Reshaping a minibinder for a Clostridium peptide modification protein

The target, a CXXX repeat peptide modification system protein from Clostridium (possibly one domain of it): MSIETKILESERDEVQMLFERLASLNALAATLSDARLEIDEQNWFYNKLINDLTETRKKFGIWWDRSCEKYKLNLEDRHKYAVDFENKTIVIDNE

The starting binder, 84 residues long: NIEDLTEEELEELFEEEAKKLYKKFIKKLEKAIEKYKKIIEKSGGSDPAAIQKYNKLKSLKDFLQKNRELVLEIMAEKYRDEAN

Predicted complex (target, then binder):
Amino acid sequence: MSIETKILESERDEVQMLFERLASLNALAATLSDARLEIDEQNWFYNKLINDLTETRKKFGIWWDRSCEKYKLNLEDRHKYAVDFENKTIVIDNE
Amino acid sequence: NIEDLTEEELEELFEEEAKKLYKKFIKKLEKAIEKYKKIIEKSGGSDPAAIQKYNKLKSLKDFLQKNRELVLEIMAEKYRDEAN
Repeated sequence: MSIETKILESERDEVQMLFERLASLNALAATLSDARLEIDEQNWFYNKLINDLTETRKKFGIWWDRSCEKYKLNLEDRHKYAVDFENKTIVIDNE
Repeated sequence: NIEDLTEEELEELFEEEAKKLYKKFIKKLEKAIEKYKKIIEKSGGSDPAAIQKYNKLKSLKDFLQKNRELVLEIMAEKYRDEAN
């Protein structure tokens, strides 16, 4: 890891919540689609789930836009960045 | 008497309704799981489609239970939208 930028605990908490929420919503959407329940509420539940996922992705993107501006990171490189939740740092994620 | 409820009381009502809906999801899911369990037993384990469906339904149940609070939050949005 060649770049480590320290962030605030509150910033770590926010992005960790968004990251974990995205993972859960994606898994739930996939599992719900595969199971194909025969209940009246499935279609509206799936739609609400997708809406929540979309909003969460938007908030995750906004978090990165703000963090790149605040910490003077190159926004065009944000796909290379990751957050080390334990150390509260933005790092370059070596593929 | 919905019109007399405070915002806090409305949120509690929405959460109560979400819990009922969650229980309905789980109950119907358990019935579907039992249905496919019996199909598997009747076939002596020789019906791969039934086994796959059984496993998918069990996975969904496990996810709903593991993520209960998230699922309840999403379900409560149904009742908030209907109140508006």

The site was a mostly helical surface of the target, with hydrophobic residues such as L28, L32, W44 and F45 and a loop running from R36 to I39. The binder's first helix lay against that loop and the target's E41, while its second stretched across the target's helices, from A35 at one end to R21 and K48 at the other. All structures and binding effects here came from computation, with no measurement behind them. Each mutant was compared with its parent, the best design up to that point.

A32Q, in the binder's first helix, was predicted to strengthen binding. The alanine had made no consistent contact, whereas the glutamine lay against the target's E38 and hydrogen-bonded to its backbone. Loops often leave backbone groups exposed, and the longer polar side chain probably helped by reaching one. This mutant became the parent.

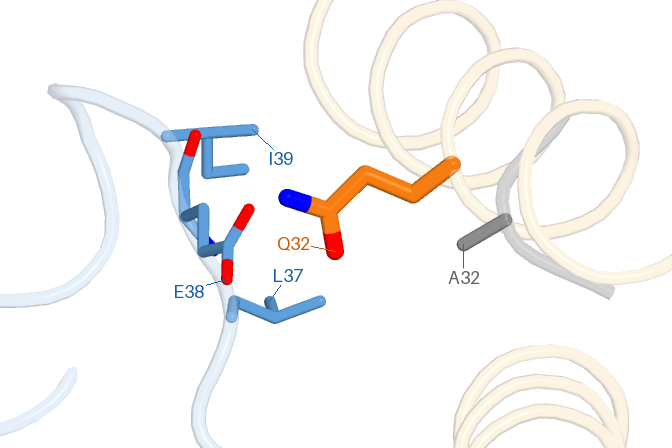
A32Q beside the target's L37, E38 and I39, with the old side chain in gray, the new one in orange and target residues in blue. The close-ups each come from a single predicted structure, whose polar contacts are dashed; a bond that most other predictions lack is treated as absent in the text.

With F25L, also in the first helix, the modelled interface deteriorated. The phenylalanine had nestled among the target's L37, I39, E41 and F45. Leucine is hydrophobic too, but may be too small to span that patch. The mutant could not be placed reliably on the target, so this explanation is tentative.

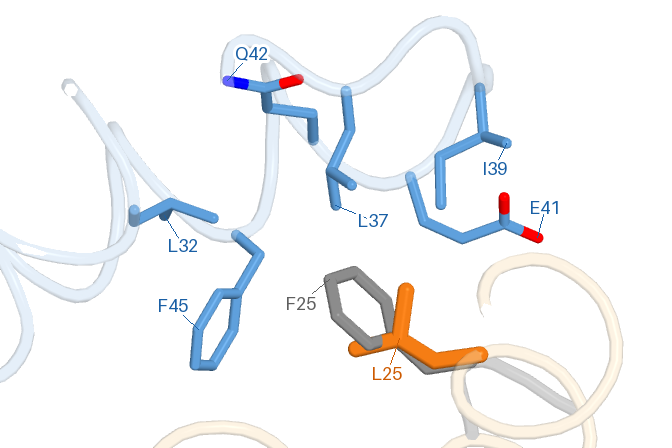
F25L with the target's L37, I39, E41 and F45.

M75Y, in the second helix, was predicted to weaken binding greatly. The flexible methionine had rested on the target's W44 and F45, where a rigid ring with a polar tip may not fit. No trustworthy arrangement of the complex emerged to confirm that.

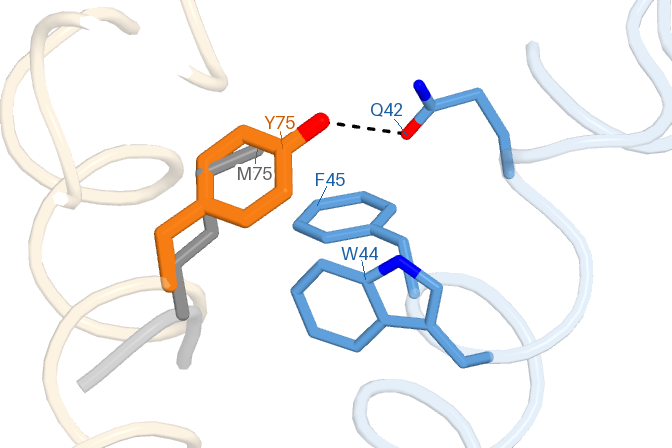
M75Y next to the target's Q42, W44 and F45.

L21Y left predicted binding about the same. The binder's leucine had touched the target's W44; tyrosine kept that contact, leaned on E41 and hydrogen-bonded to the E41 backbone. The extra contacts brought no evident benefit, and the parent kept its leucine.

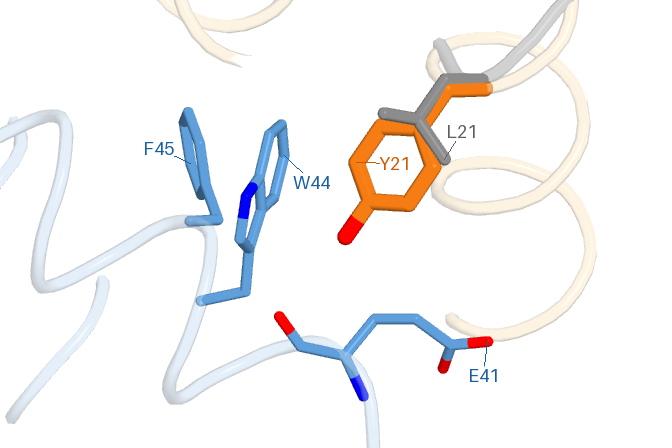
L21Y near the target's E41, W44 and F45.

The modelled interface deteriorated with Q32R. Glutamine's hydrogen bond to the backbone of the target's E38 disappeared, and arginine only grazed L37 and E38. The binder's F25 also lost touch with the target's F45. A positive charge near a glutamate looks attractive, but it apparently could not replace a well-placed amide.

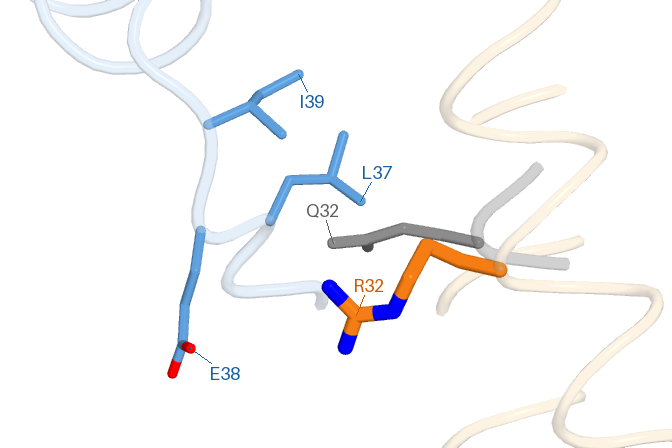
Q32R beside the target's L37, E38 and I39.

E73W, in the second helix, was predicted to weaken binding sharply. The glutamate had formed a salt bridge with the target's R21, though it also sat near the like-charged D52. Tryptophan cannot make that bridge and puts a bulky ring between charged residues. Either could have been the cause, since the mutant's position on the target was uncertain.

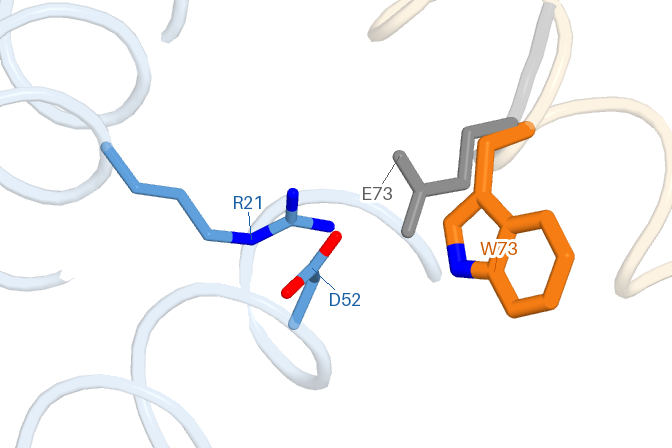
E73W with the target's R21 and D52.

F25R made the modelled interface deteriorate severely, and again there was no dependable structure to inspect. The change put a charge where the ring had covered the target's L37, I39 and F45. Burying a charge is costly, which may explain why arginine fared even worse than leucine, despite the target's E41 nearby.

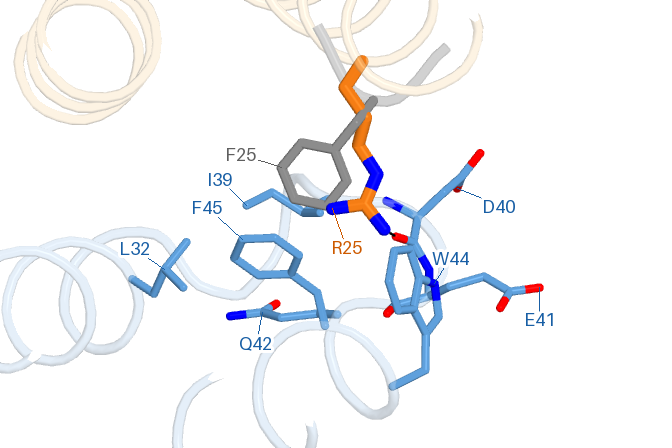
F25R among the target's I39, E41, W44 and F45.

K56A, in the second helix, was predicted to strengthen binding. Lysine had lain against the target's D34 and formed a salt bridge with it; alanine gave up the bridge but touched both D34 and A35. Elsewhere, the binder's Y36 gained a hydrogen bond and its K53 a salt bridge, both with the target's E38, and its L70 reached the target's R21. Exposed salt bridges are often worth little, and the short side chain may have let the helix settle closer. The new parent carried A32Q+K56A.

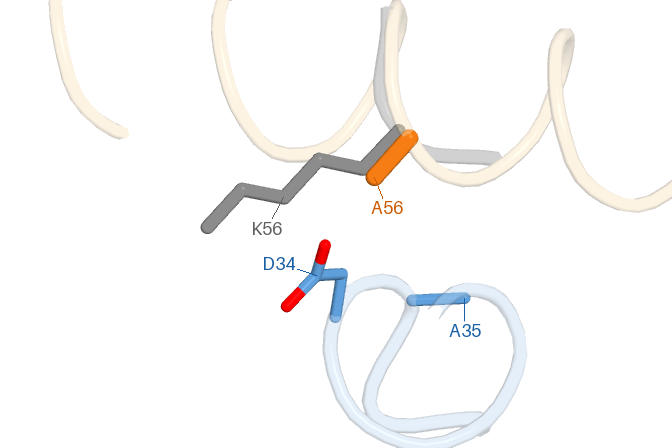
K56A facing the target's D34 and A35.

With F63T, the modelled interface improved greatly. In the parent, this second-helix phenylalanine had pressed on the target's S24, A27 and L28; threonine sat on A27, L28 and T31. The first helix rearranged its contacts too, with the binder's L21 moving from the target's W44 to E41, and its K28 from I39 and E41 to L37. A plausible reading is that the ring was too large for this face of the target helix, and that removing it reseated the binder. The parent became A32Q+K56A+F63T.

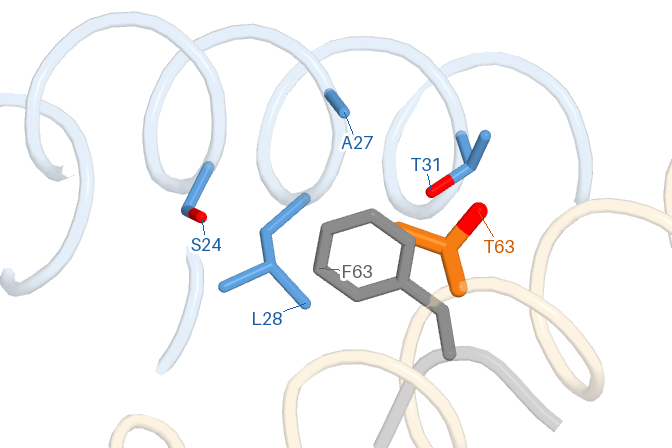
F63T against the target's S24, A27, L28 and T31.

K53H, in the second helix, made no real difference to predicted binding. Histidine formed the same hydrogen bond as lysine, to the backbone of the target's A35, suggesting that a full positive charge was unnecessary. The parent stayed as it was.

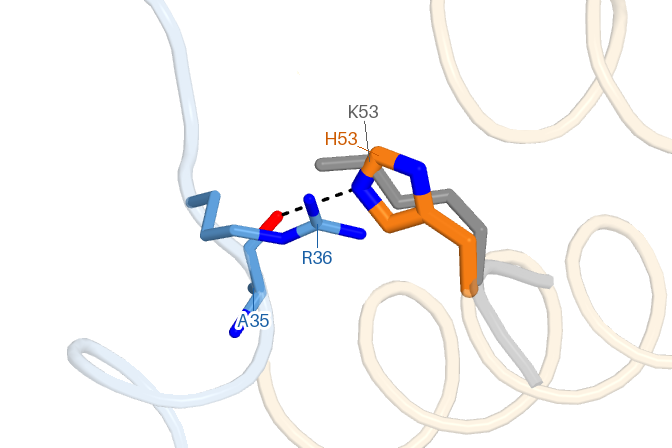
K53H near the target's A35 and R36.

The modelled interface held steady with K28R, in the first helix. Like lysine, arginine lay along the target's L37 and hydrogen-bonded to the E38 backbone, though it no longer packed against E38. Either long, basic side chain seemed adequate, and the change was not kept.

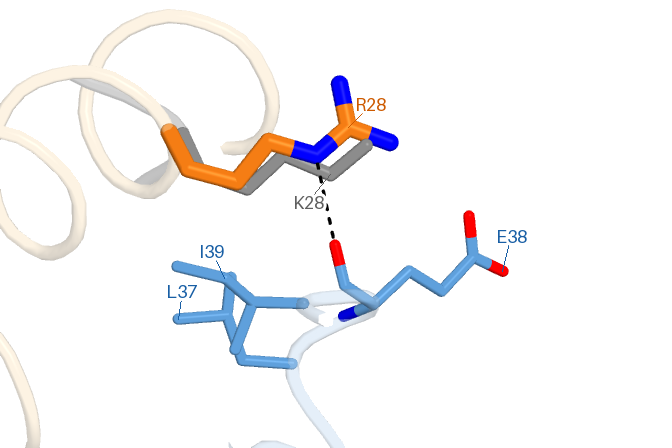
K28R alongside the target's L37, E38 and I39.

V71L, in the second helix, was predicted to weaken binding. Valine and leucine both touched the target's L28 and F45, so the contacts alone did not explain the loss. The space may simply have suited the more compact valine.

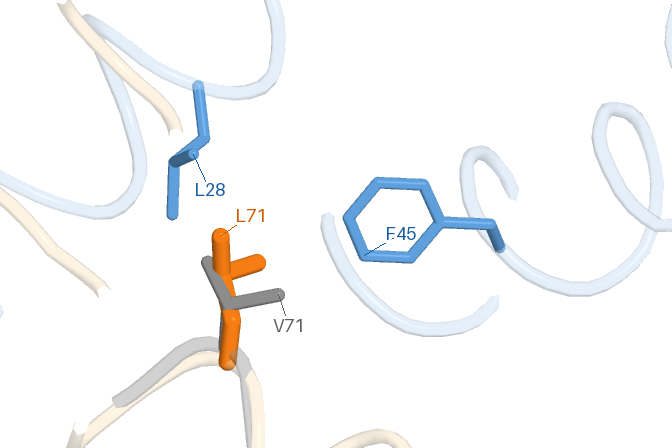
V71L with the target's L28 and F45.

K53Q had little effect on predicted binding and was set aside. Glutamine traded the hydrogen bond to the target's A35 for backbone bonds to D34 and R36, and leaned on R36. The binder's Q32 also reached the backbone of the target's R36, while the binder's K28 lost its bond to the target's E38. These gains and losses may have cancelled.

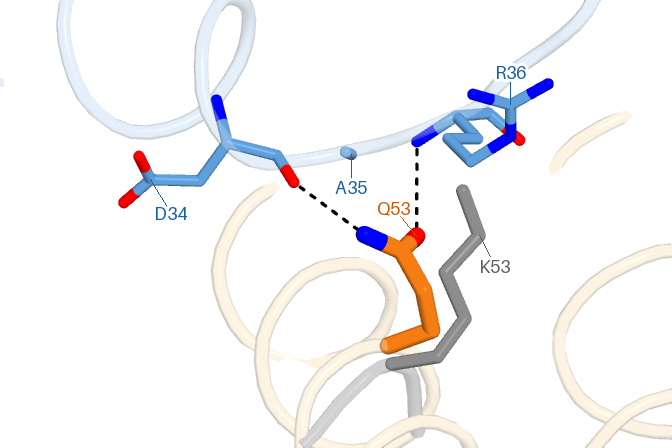
K53Q beside the target's D34, A35 and R36.

K53R likewise left the modelled interface about as good as the parent's, and lysine stayed. Arginine hydrogen-bonded to the backbone of the target's A35 and R36, but brought its charge close to that of R36. Every residue tried here found some backbone partner, which could be why the position was so forgiving.

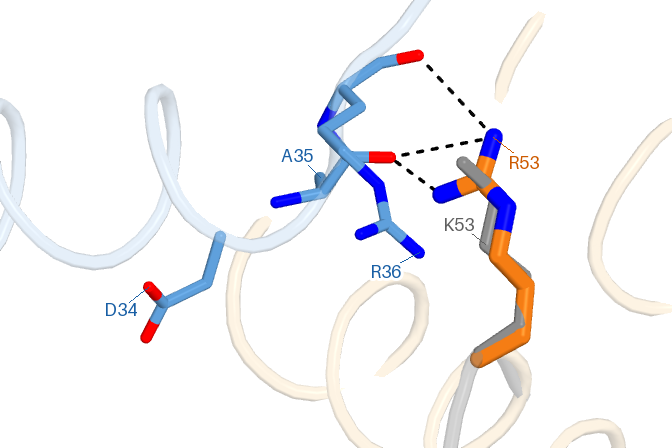
K53R beside the target's D34, A35 and R36.

For L60M, in the second helix, the prediction was weaker binding. Leucine had fitted against the target's T31, L32 and A35. Methionine reached L37 instead of A35, and a hydrogen bond involving backbone appeared with T31. Meanwhile, the binder's F25 lost the target's L37, and the binder's K28 and K53 lost their hydrogen bonds to the target's backbone. The longer side chain seems to have disturbed its neighbours' hold on the loop.

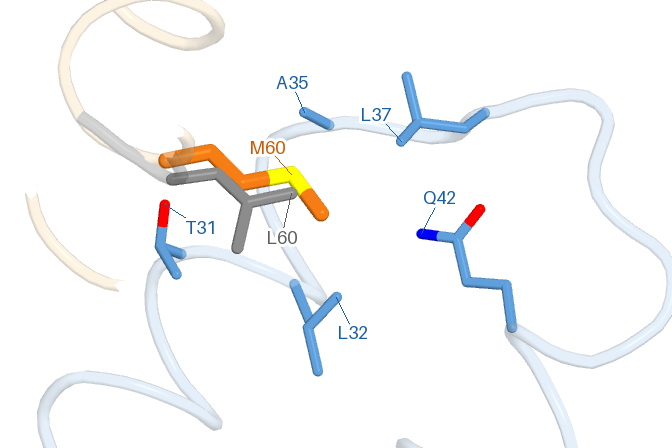
L60M among the target's T31, L32, A35 and L37.

L21A was predicted to leave binding essentially unchanged, and was not carried forward. The parent's leucine had touched the target's E41, while alanine touched W44, and the binder's F25 shifted from the target's F45 towards L32 and Q42. With both tyrosine and alanine tolerated, side-chain size apparently mattered little here.

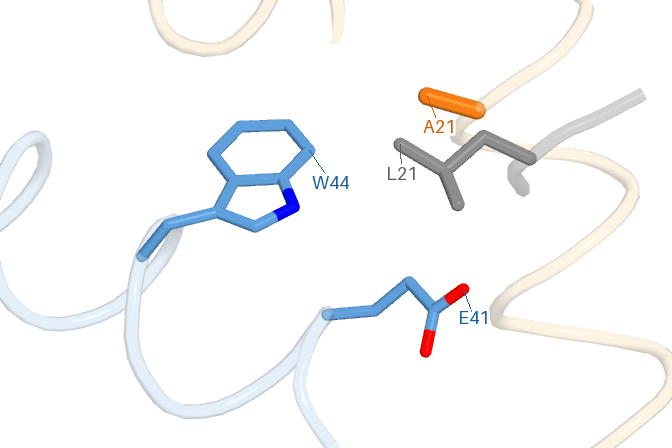
L21A near the target's E41 and W44.

The modelled interface neither improved nor deteriorated appreciably with N67S, in the second helix. Serine kept asparagine's contact with the target's L28 but lost the hydrogen bond to the target's S24. That bond was either minor or offset by a salt bridge gained between the binder's D81 and the target's K48. Asparagine stayed.

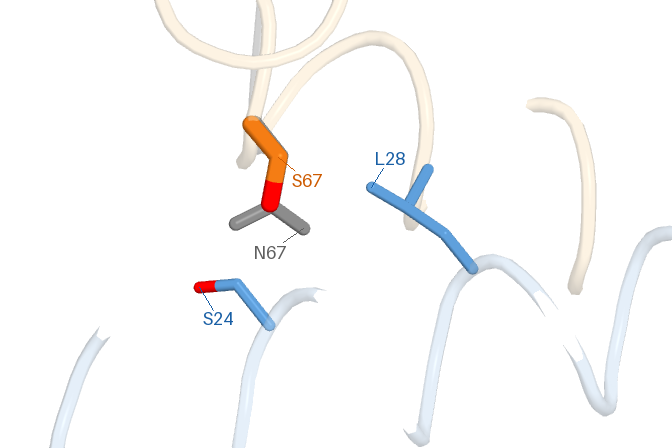
N67S with the target's S24 and L28.

F25L, now made in the A32Q+K56A+F63T parent, was again predicted to weaken binding. Where phenylalanine had covered the target's L37, I39, E41 and F45, leucine merely brushed L37 and I39, and the binder's K28 lost its hydrogen bond to the target's E38. This supported the idea that leucine was too small for the patch.

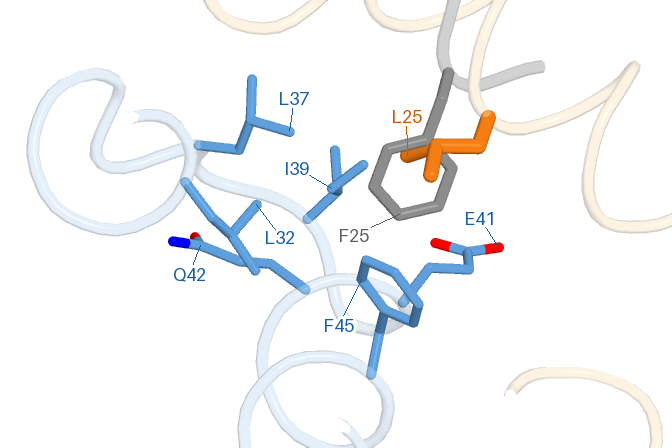
F25L with the target's L32, L37, I39, E41 and F45.

The best design overall was A32Q+K56A+F63T, with a confidently modelled interface and much stronger predicted binding than the start.

Its sequence: NIEDLTEEELEELFEEEAKKLYKKFIKKLEKQIEKYKKIIEKSGGSDPAAIQKYNALKSLKDTLQKNRELVLEIMAEKYRDEAN

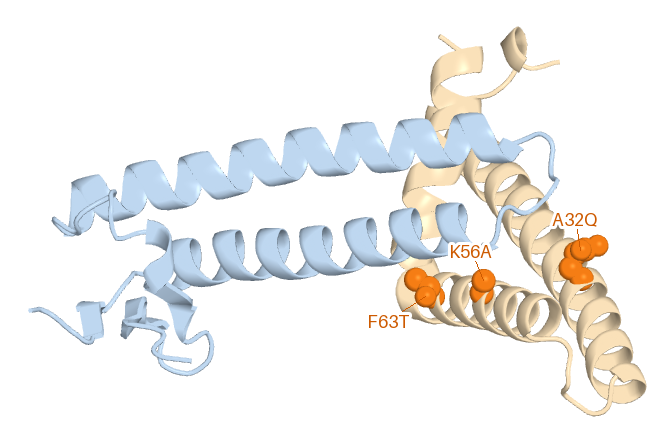
The final complex, with the target in pale blue, the binder in pale orange and the side chains that differ from the start as orange spheres.

The predictions favor a hydrophobic core of closely matched sizes. On the binder, that means an aromatic F25 over the target's L37, I39 and F45, a branched L60 on T31, L32 and A35, a compact V71 on L28 and F45, and a flexible M75 on W44 and F45. They favor small side chains at binder positions 56 and 63, facing the target's helix between A27 and A35, with threonine at 63 giving the largest gain.

Around that core, the predictions favor keeping the binder's E73 opposite the target's R21, and having hydrogen-bond donors at binder positions 28 and 53 for the backbone in and beside the loop. Glutamine was preferred at binder position 32, although its contact with the target's E38 did not persist in the final model. Binder positions 21, 53 and 67 tolerated the changes tried. What the models suggest avoiding is a smaller or charged residue at 25, arginine at 32, longer side chains at 60 and 71, and bulky rings at 63, 73 and 75.